# Mutating a minibinder against an Actinomycetes carrier domain-containing protein

The target was a carrier domain-containing protein from Actinomycetes, possibly a single domain of it.

Target sequence: MNHDQAKAFVRQAVQRVVPDADFTGLDPGVSLRDTFELDSLDFLEFVEALAELSGTELTEDDYPVLDTWDGCAARLVAEASTSTQGRSG

Starting binder: SAEARVSFRRLLRANPGADPAEAEEAKERVLEGLGPETARLFIRDAERLVERLERMRAEARSEEERRRLEALIEIAEGFLEELRRRAQ

Co-folded model of the target and the binder:
Amino acid sequence: MNHDQAKAFVRQAVQRVVPDADFTGLDPGVSLRDTFELDSLDFLEFVEALAELSGTELTEDDYPVLDTWDGCAARLVAEASTSTQGRSG
Amino acid sequence: SAEARVSFRRLLRANPGADPAEAEEAKERVLEGLGPETARLFIRDAERLVERLERMRAEARSEEERRRLEALIEIAEGFLEELRRRAQ
Repeated sequence: MNHDQAKAFVRQAVQRVVPDADFTGLDPGVSLRDTFELDSLDFLEFVEALAELSGTELTEDDYPVLDTWDGCAARLVAEASTSTQGRSG
Repeated sequence: SAEARVSFRRLLRANPGADPAEAEEAKERVLEGLGPETARLFIRDAERLVERLERMRAEARSEEERRRLEALIEIAEGFLEELRRRAQ
């Protein structure tokens, strides 16, 4: 999984929670939670959708870096290389 | 976690008709194994829950409804205090 693929998963995960979320021209360094007004339940659904779409195992220790579009994508790229071994959480 | 999310959603849906025993159970389930990052995530919504329940109590139309809301408010306030403690 490369960075562009990871960014697409992040967009798709946000859109599962906010179907009308528009990423056109969005600065990848801004807060997704603030931009799309995700409450805590929305964020948890987002993280679950992101994990499901990307095949990445995410835990609460990841929440601080799961803030921006780029931050989420970077986390997926880092984890995907270790997940190819079929490890379970 | 999925279970924490379901339990928290039940707590956030608390209203004049909600059973305080169910709200207390939801609080307990959310707090099981709750880490500081998830606790920090929940604080703002827990604050809004307390405010919403307080507004509903102010508009309560019966003594029974008021008492139920008072029980729910105490549960939500206890939840908020616990979240703040765990977030630090």

Every structure and binding verdict here came from computation, not from experiment.

## Helix 3 and its neighbours

Round 1 tried T38I + L41Y in the binder's third helix. T38 hydrogen-bonded to target E60 through both backbone and side chain, while binder L41 sat against target S40, F43, L44 and Y63. The result was a looser predicted binder than the baseline, which at this point was the starting design. The variant could not be placed reliably on the target. Losing the threonine hydroxyl or crowding the leucine's site could each have been responsible.

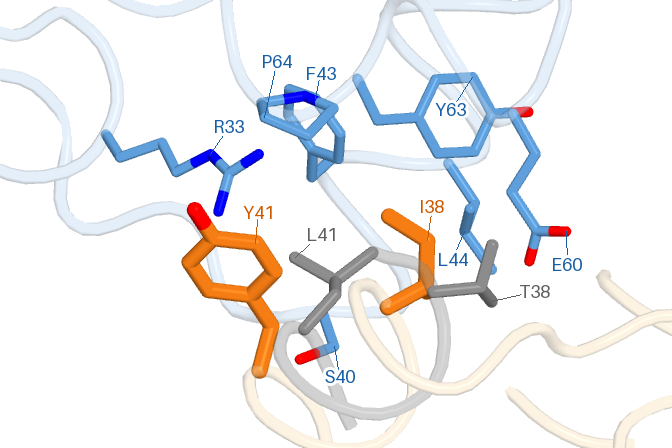
L41Y + T38I, with old side chains in gray, new ones in orange, and target R33, S40, F43, L44, E60, Y63 and P64 in blue. Only one of the repeated predictions is pictured each time, with dashes for its possible hydrogen bonds; the discussion ignores those that don't recur across predictions.

Round 2 paired R5P + T38V. R5, in helix 1, lay against target L41 and L44 and formed a salt bridge with target E48, while T38 held target E60. The prediction for this pair was reduced affinity, with no dependable binding geometry. Valine lacks threonine's hydroxyl and proline cannot make the salt bridge, so either loss may have mattered.

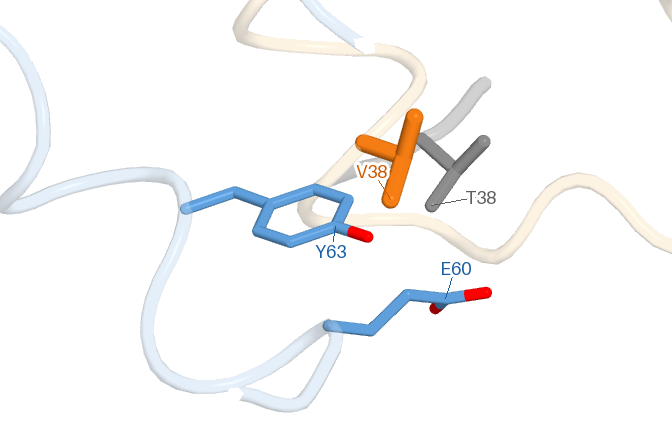
T38V beside target E60 and Y63.

Round 3 introduced A4L + D45P. A4 had no lasting contact with the target, whereas D45 hydrogen-bonded to target S40 and sat near the negative charge of target D39. Together the mutations greatly strengthened predicted binding and became the baseline.

L4 stayed off the interface and P45 only grazed target S40, but binder F8 gained contact with target L44, and binder F42 with target L41. Removing the repulsion between aspartates may have let the hydrophobic faces settle closer, outweighing the lost hydrogen bonds. Neither mutation was tested alone, so the credit belonged to the pair.

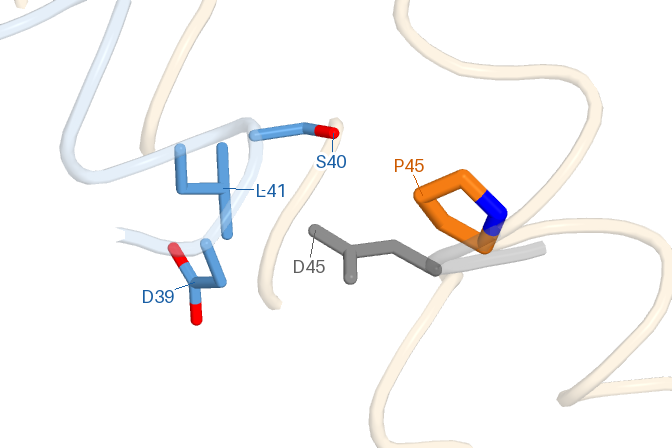
D45P beside target D39, S40 and L41.

Round 4 tested L41R alone. This binder leucine still rested against target S40, F43, L44 and Y63, and now also made a backbone hydrogen bond to S40. As a binder, the variant was predicted to be far inferior to the baseline. No trustworthy complex emerged, probably because a long, charged side chain suited this largely hydrophobic site poorly.

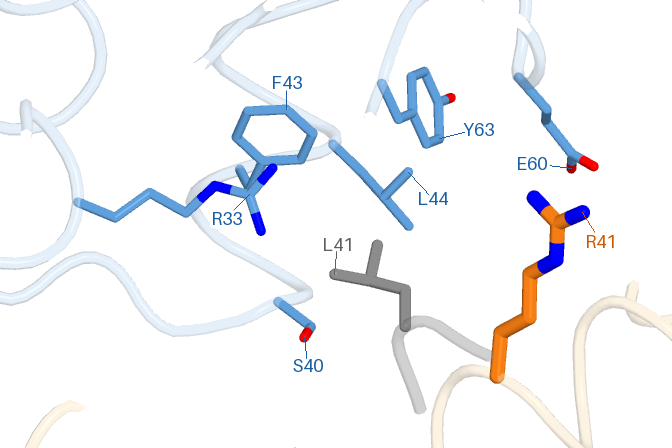
L41R among target R33, S40, F43, L44, E60 and Y63.

Round 5 made V6A, at a helix 1 position with no consistent target contact. The resulting design was modelled as a tighter binder and replaced the baseline. A6 did not engage the target either, so the contacts did not explain the gain.

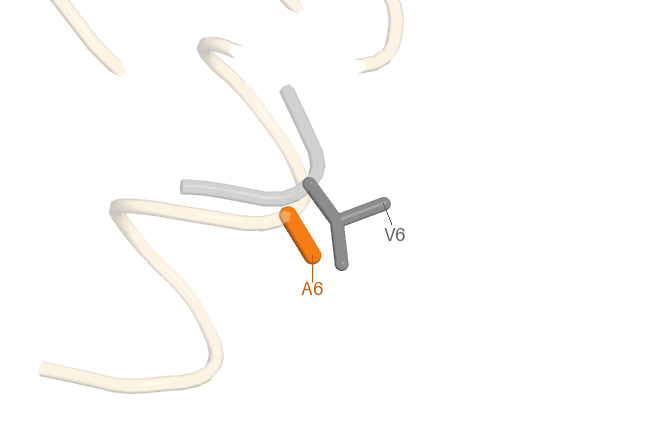
V6A, with no target residue near enough to draw.

Round 6 combined F8L + L41Y. Binder F8 leaned on target L41 and L44, and binder L41 occupied its site beside target F43 and Y63. The computed verdict was a large loss of affinity, and the binding mode was uncertain. Shrinking one hydrophobic side chain while enlarging another plausibly spoiled the fit around target L44, which both had touched.

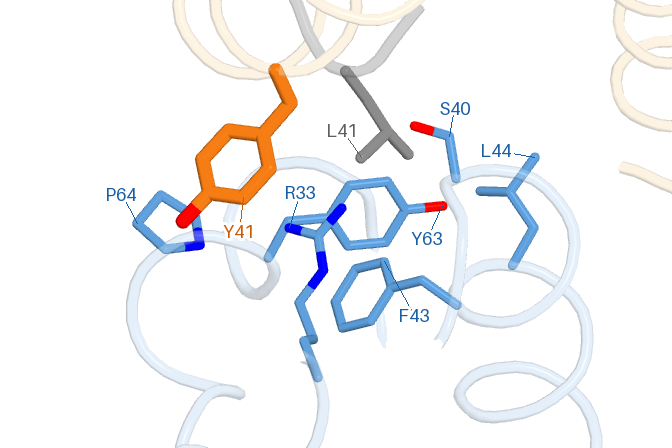
L41Y among target R33, S40, F43, L44, Y63 and P64.

## Around the loop into helix 3, and the outer surface

Round 7 tried G35Y in the loop before helix 3, where the glycine only brushed target E60. This mutation sharply weakened predicted binding and left no credible docked arrangement. Glycine needs little room and allows backbone angles that other residues resist, so the loop may have depended on either property.

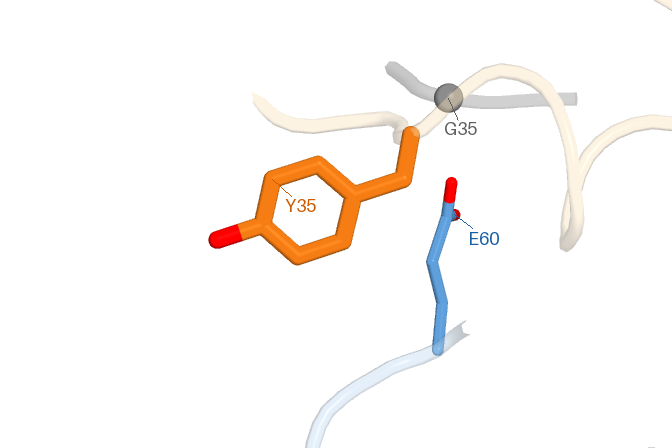
G35Y overlaid on the earlier design's pose, near target E60.

Round 8 tested E37Q + L41V. E37 rested on target E60 and P64, and binder L41 on target S40, F43, L44 and Y63. In predicted binding, the pair fell far below the baseline. Q37 kept the same partners, and V41 kept the backbone hydrogen bond and most of the packing but no longer reached target L44. The shorter valine may have underfilled the site, though the lost charge at position 37 could also have contributed.

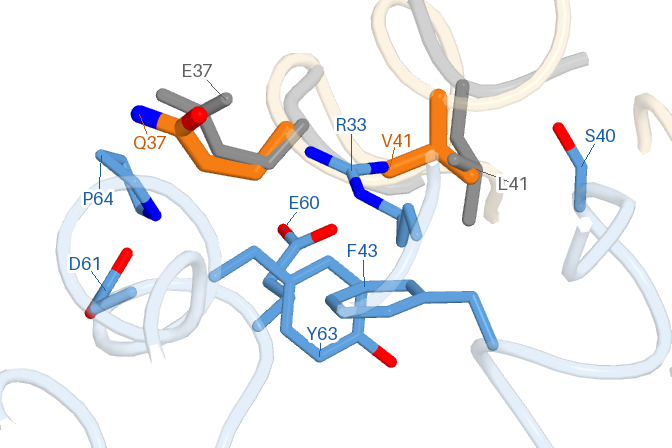
L41V + E37Q with target R33, S40, F43, E60, D61, Y63 and P64.

Round 9 brought in A18S + R29E + E81R, in a loop, helix 2 and helix 4 respectively. None of the original residues was in regular contact with the target. The outcome was a tighter predicted binder, and all three mutations entered the baseline. The new residues also stayed clear of the target, leaving the contacts no help in explaining the gain. An effect on the binder's own fold or charge distribution was possible.

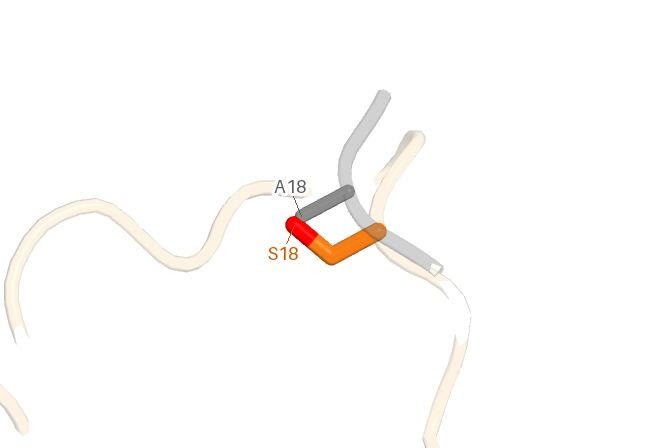
A18S, with no target residue close enough to show.

Round 10 made E37D, shortening the side chain that lay against target E60 and P64. This change was predicted to be strongly affinity-reducing. D37 touched target E60 and Y63, lost P64, and sat close to the negative charges of target E60 and D61, while binder G35 gained a backbone hydrogen bond to E60. The shorter side chain probably held its carboxylate too near those acids, a cost the new bond did not appear to repay.

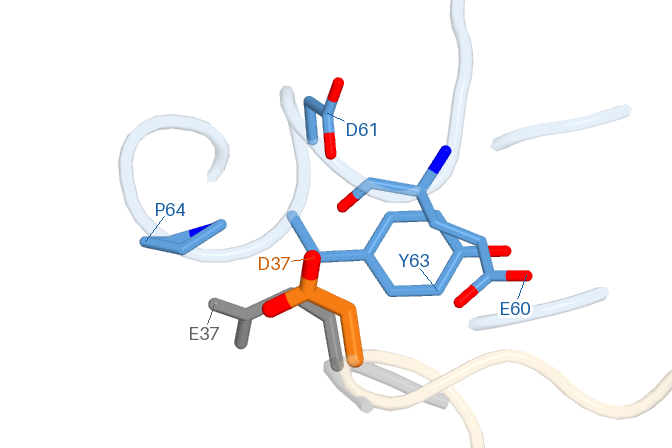
E37D beside target E60, D61, Y63 and P64.

Round 11 tested G35D, at the loop glycine that skimmed target E60. The mutation greatly weakened modelled binding, and the binder found no well-defined position. Repulsion from E60 was conceivable, but uncharged tyrosine had also done badly here, making the loss of glycine's small size or flexibility the simpler inference.

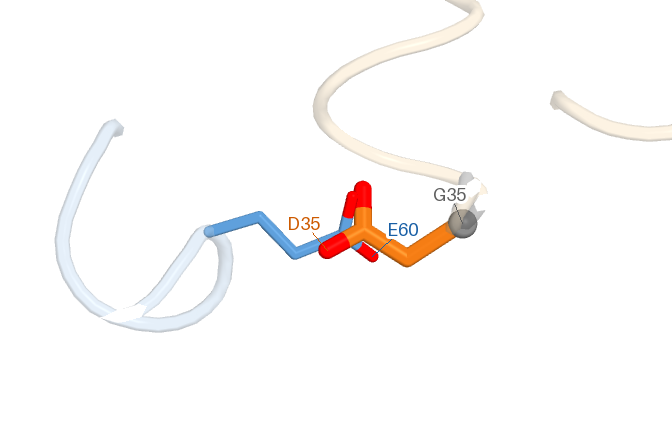
G35D superimposed on the earlier design's pose, beside target E60.

## The hydrophobic centre and its edges

Round 12 combined L41H + F42Y. Binder L41 contacted target S40, F43, L44 and Y63, and its neighbour F42 covered target S40, L41 and L44. The variant was expected to bind far less well than the baseline and had no reliable placement. Both mutations put polar groups into mostly nonpolar packing, where shedding water would likely have been costly.

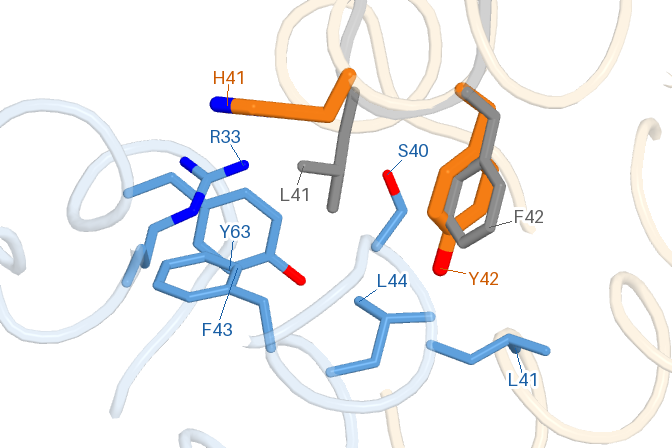
L41H + F42Y laid onto the earlier design's pose, with target R33, S40, L41, F43, L44 and Y63.

Round 13 tried G35P + E37K. G35 lightly touched target E60, and E37 lay across target E60 and P64. What resulted was a much looser predicted binder, with no convincing complex to inspect. Lysine might have seemed a good match for the nearby target acids, but it came with a rigid proline at a position already sensitive to replacement, so its own effect remained unknown.

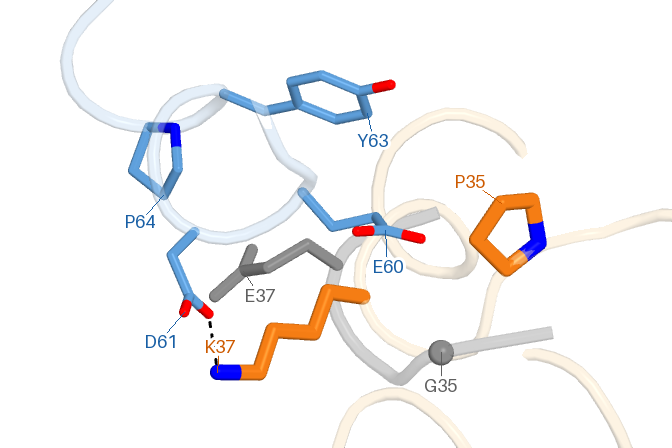
E37K + G35P near target E60, D61, Y63 and P64.

Round 14 made F42R alone, replacing the ring that lay on target S40, L41 and L44. The computed call was a steep drop in affinity, and the bound geometry was unresolved. Arginine presumably could not reproduce the ring's packing against the target leucines, and brought a charge that was hard to bury.

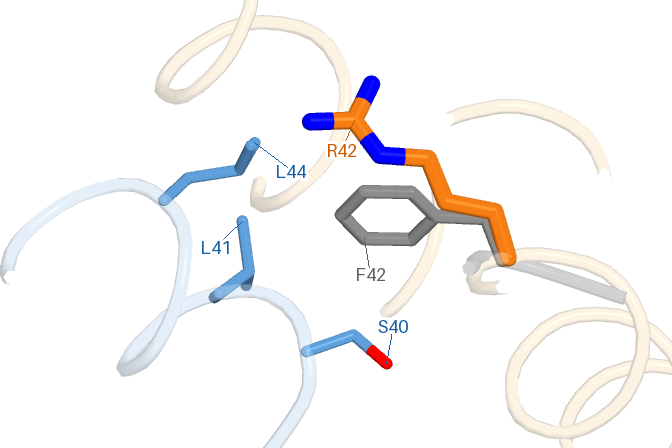
F42R overlaid on the earlier design's pose, with target S40, L41 and L44.

Round 15 paired R9L + L41K. By now R9 made only glancing contact with target L41, while binder L41 retained its site by target F43, L44 and Y63. These mutations markedly weakened predicted binding, leaving no dependable contacts to read. Lysine in the hydrophobic site was the likelier cause, by analogy with L41R, although R9L could not be cleared.

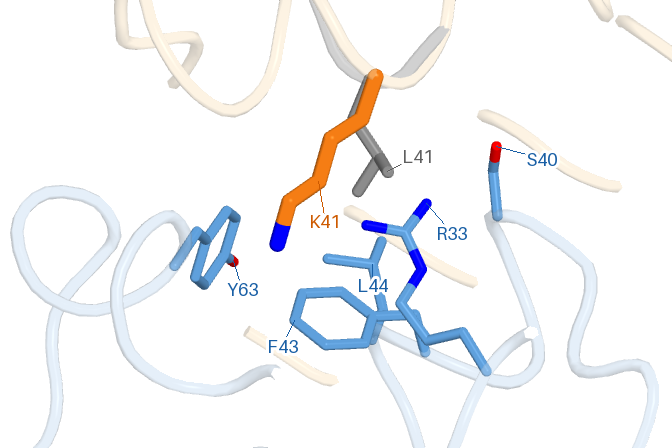
L41K placed on the earlier design's pose, among target R33, S40, F43, L44 and Y63.

Round 16 applied T38I + L41Y again, this time to the current baseline. T38 still hydrogen-bonded to target E60, and binder L41 still met target S40, F43, L44 and Y63. The pair made the binder far inferior in predicted binding, again without a settled orientation. The mutations adopted since round 1 apparently could not compensate for the missing hydroxyl, the added bulk, or both.

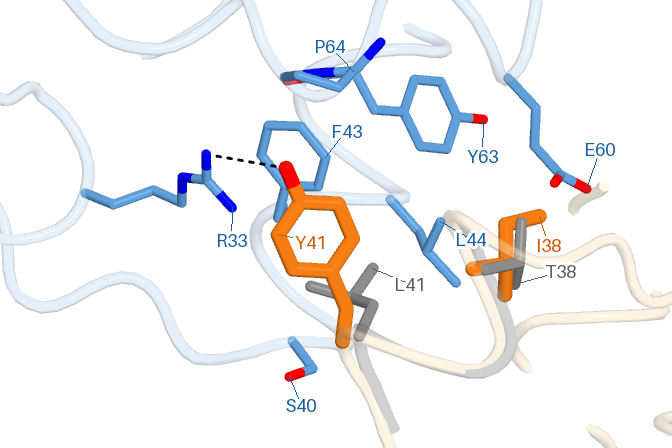
L41Y + T38I with target R33, S40, F43, L44, E60, Y63 and P64.

Round 17 tested L12R in helix 1, where the leucine just reached target L41. This gave a far looser modelled binder than the baseline. R12 made only faint contact with target D39 and L41, with no salt bridge, which did not account for so large a loss. The leucine may have helped support the binder's own helix packing.

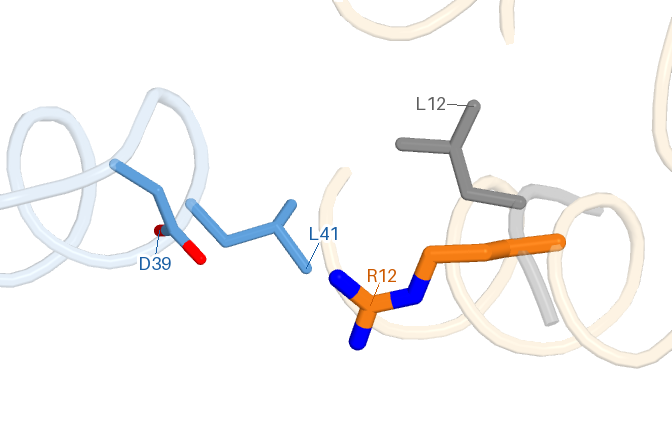
L12R near target D39 and L41.

Round 18 combined A23M + L41F + F42Y. A23, in helix 2, had no persistent target contact, while binder L41 and F42 together covered target S40, L41, F43, L44 and Y63. The prediction was greatly reduced affinity, with no clear binding mode. Phenylalanine kept position 41 hydrophobic but may have been the wrong shape, although the other mutations could also have done the damage.

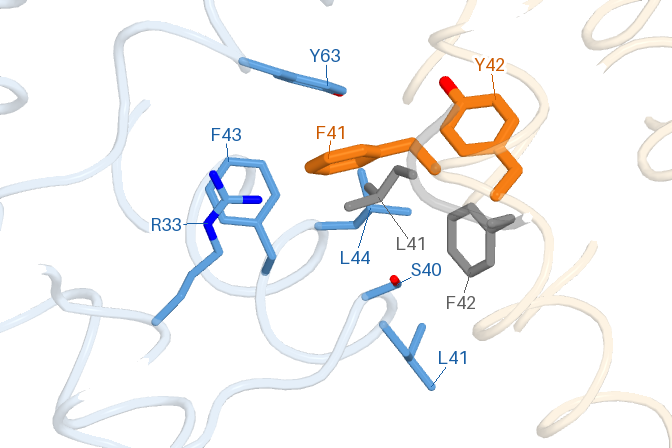
L41F + F42Y among target R33, S40, L41, F43, L44 and Y63.

## The interface as a whole

The best design was the round 9 baseline, carrying A4L + V6A + A18S + R29E + D45P + E81R. It was predicted to bind far better than the start, and its interface was modelled with confidence.

Final binder: SAELRASFRRLLRANPGSDPAEAEEAKEEVLEGLGPETARLFIRPAERLVERLERMRAEARSEEERRRLEALIEIAEGFLRELRRRAQ

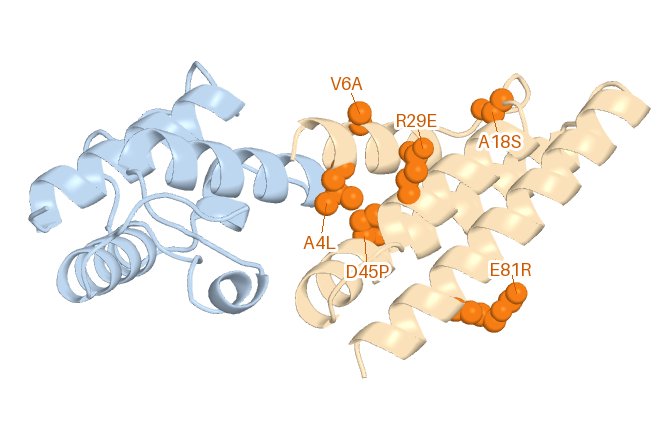
The final complex, with the target in pale blue, the binder in pale orange, and side chains that differ from the start as orange spheres.

The predictions favored a hydrophobic centre, with binder L41 against target S40, F43, L44 and Y63, and binder F8 and F42 over target L41 and L44. Every variant that replaced binder L41 fared worse, whether the new residue was smaller, aromatic or charged, though only arginine was tested alone.

Around that centre, the favored design kept T38 hydrogen-bonded to target E60, the full length of E37 reaching target P64, and glycine at position 35. At the other edge, binder R5 lay along target L41, L44 and E45 and formed a salt bridge with target E48, which also took a backbone hydrogen bond from binder S1.

The predicted gains all left these side chains intact, and the largest came with a pair of mutations that removed an aspartate from beside target D39. Overall, the predictions favored keeping the leucine and phenylalanines, and avoiding charge at binder positions 41 and 42, arginine at 12, replacements for the loop glycine, and short acidic side chains close to target D39, E60 or D61.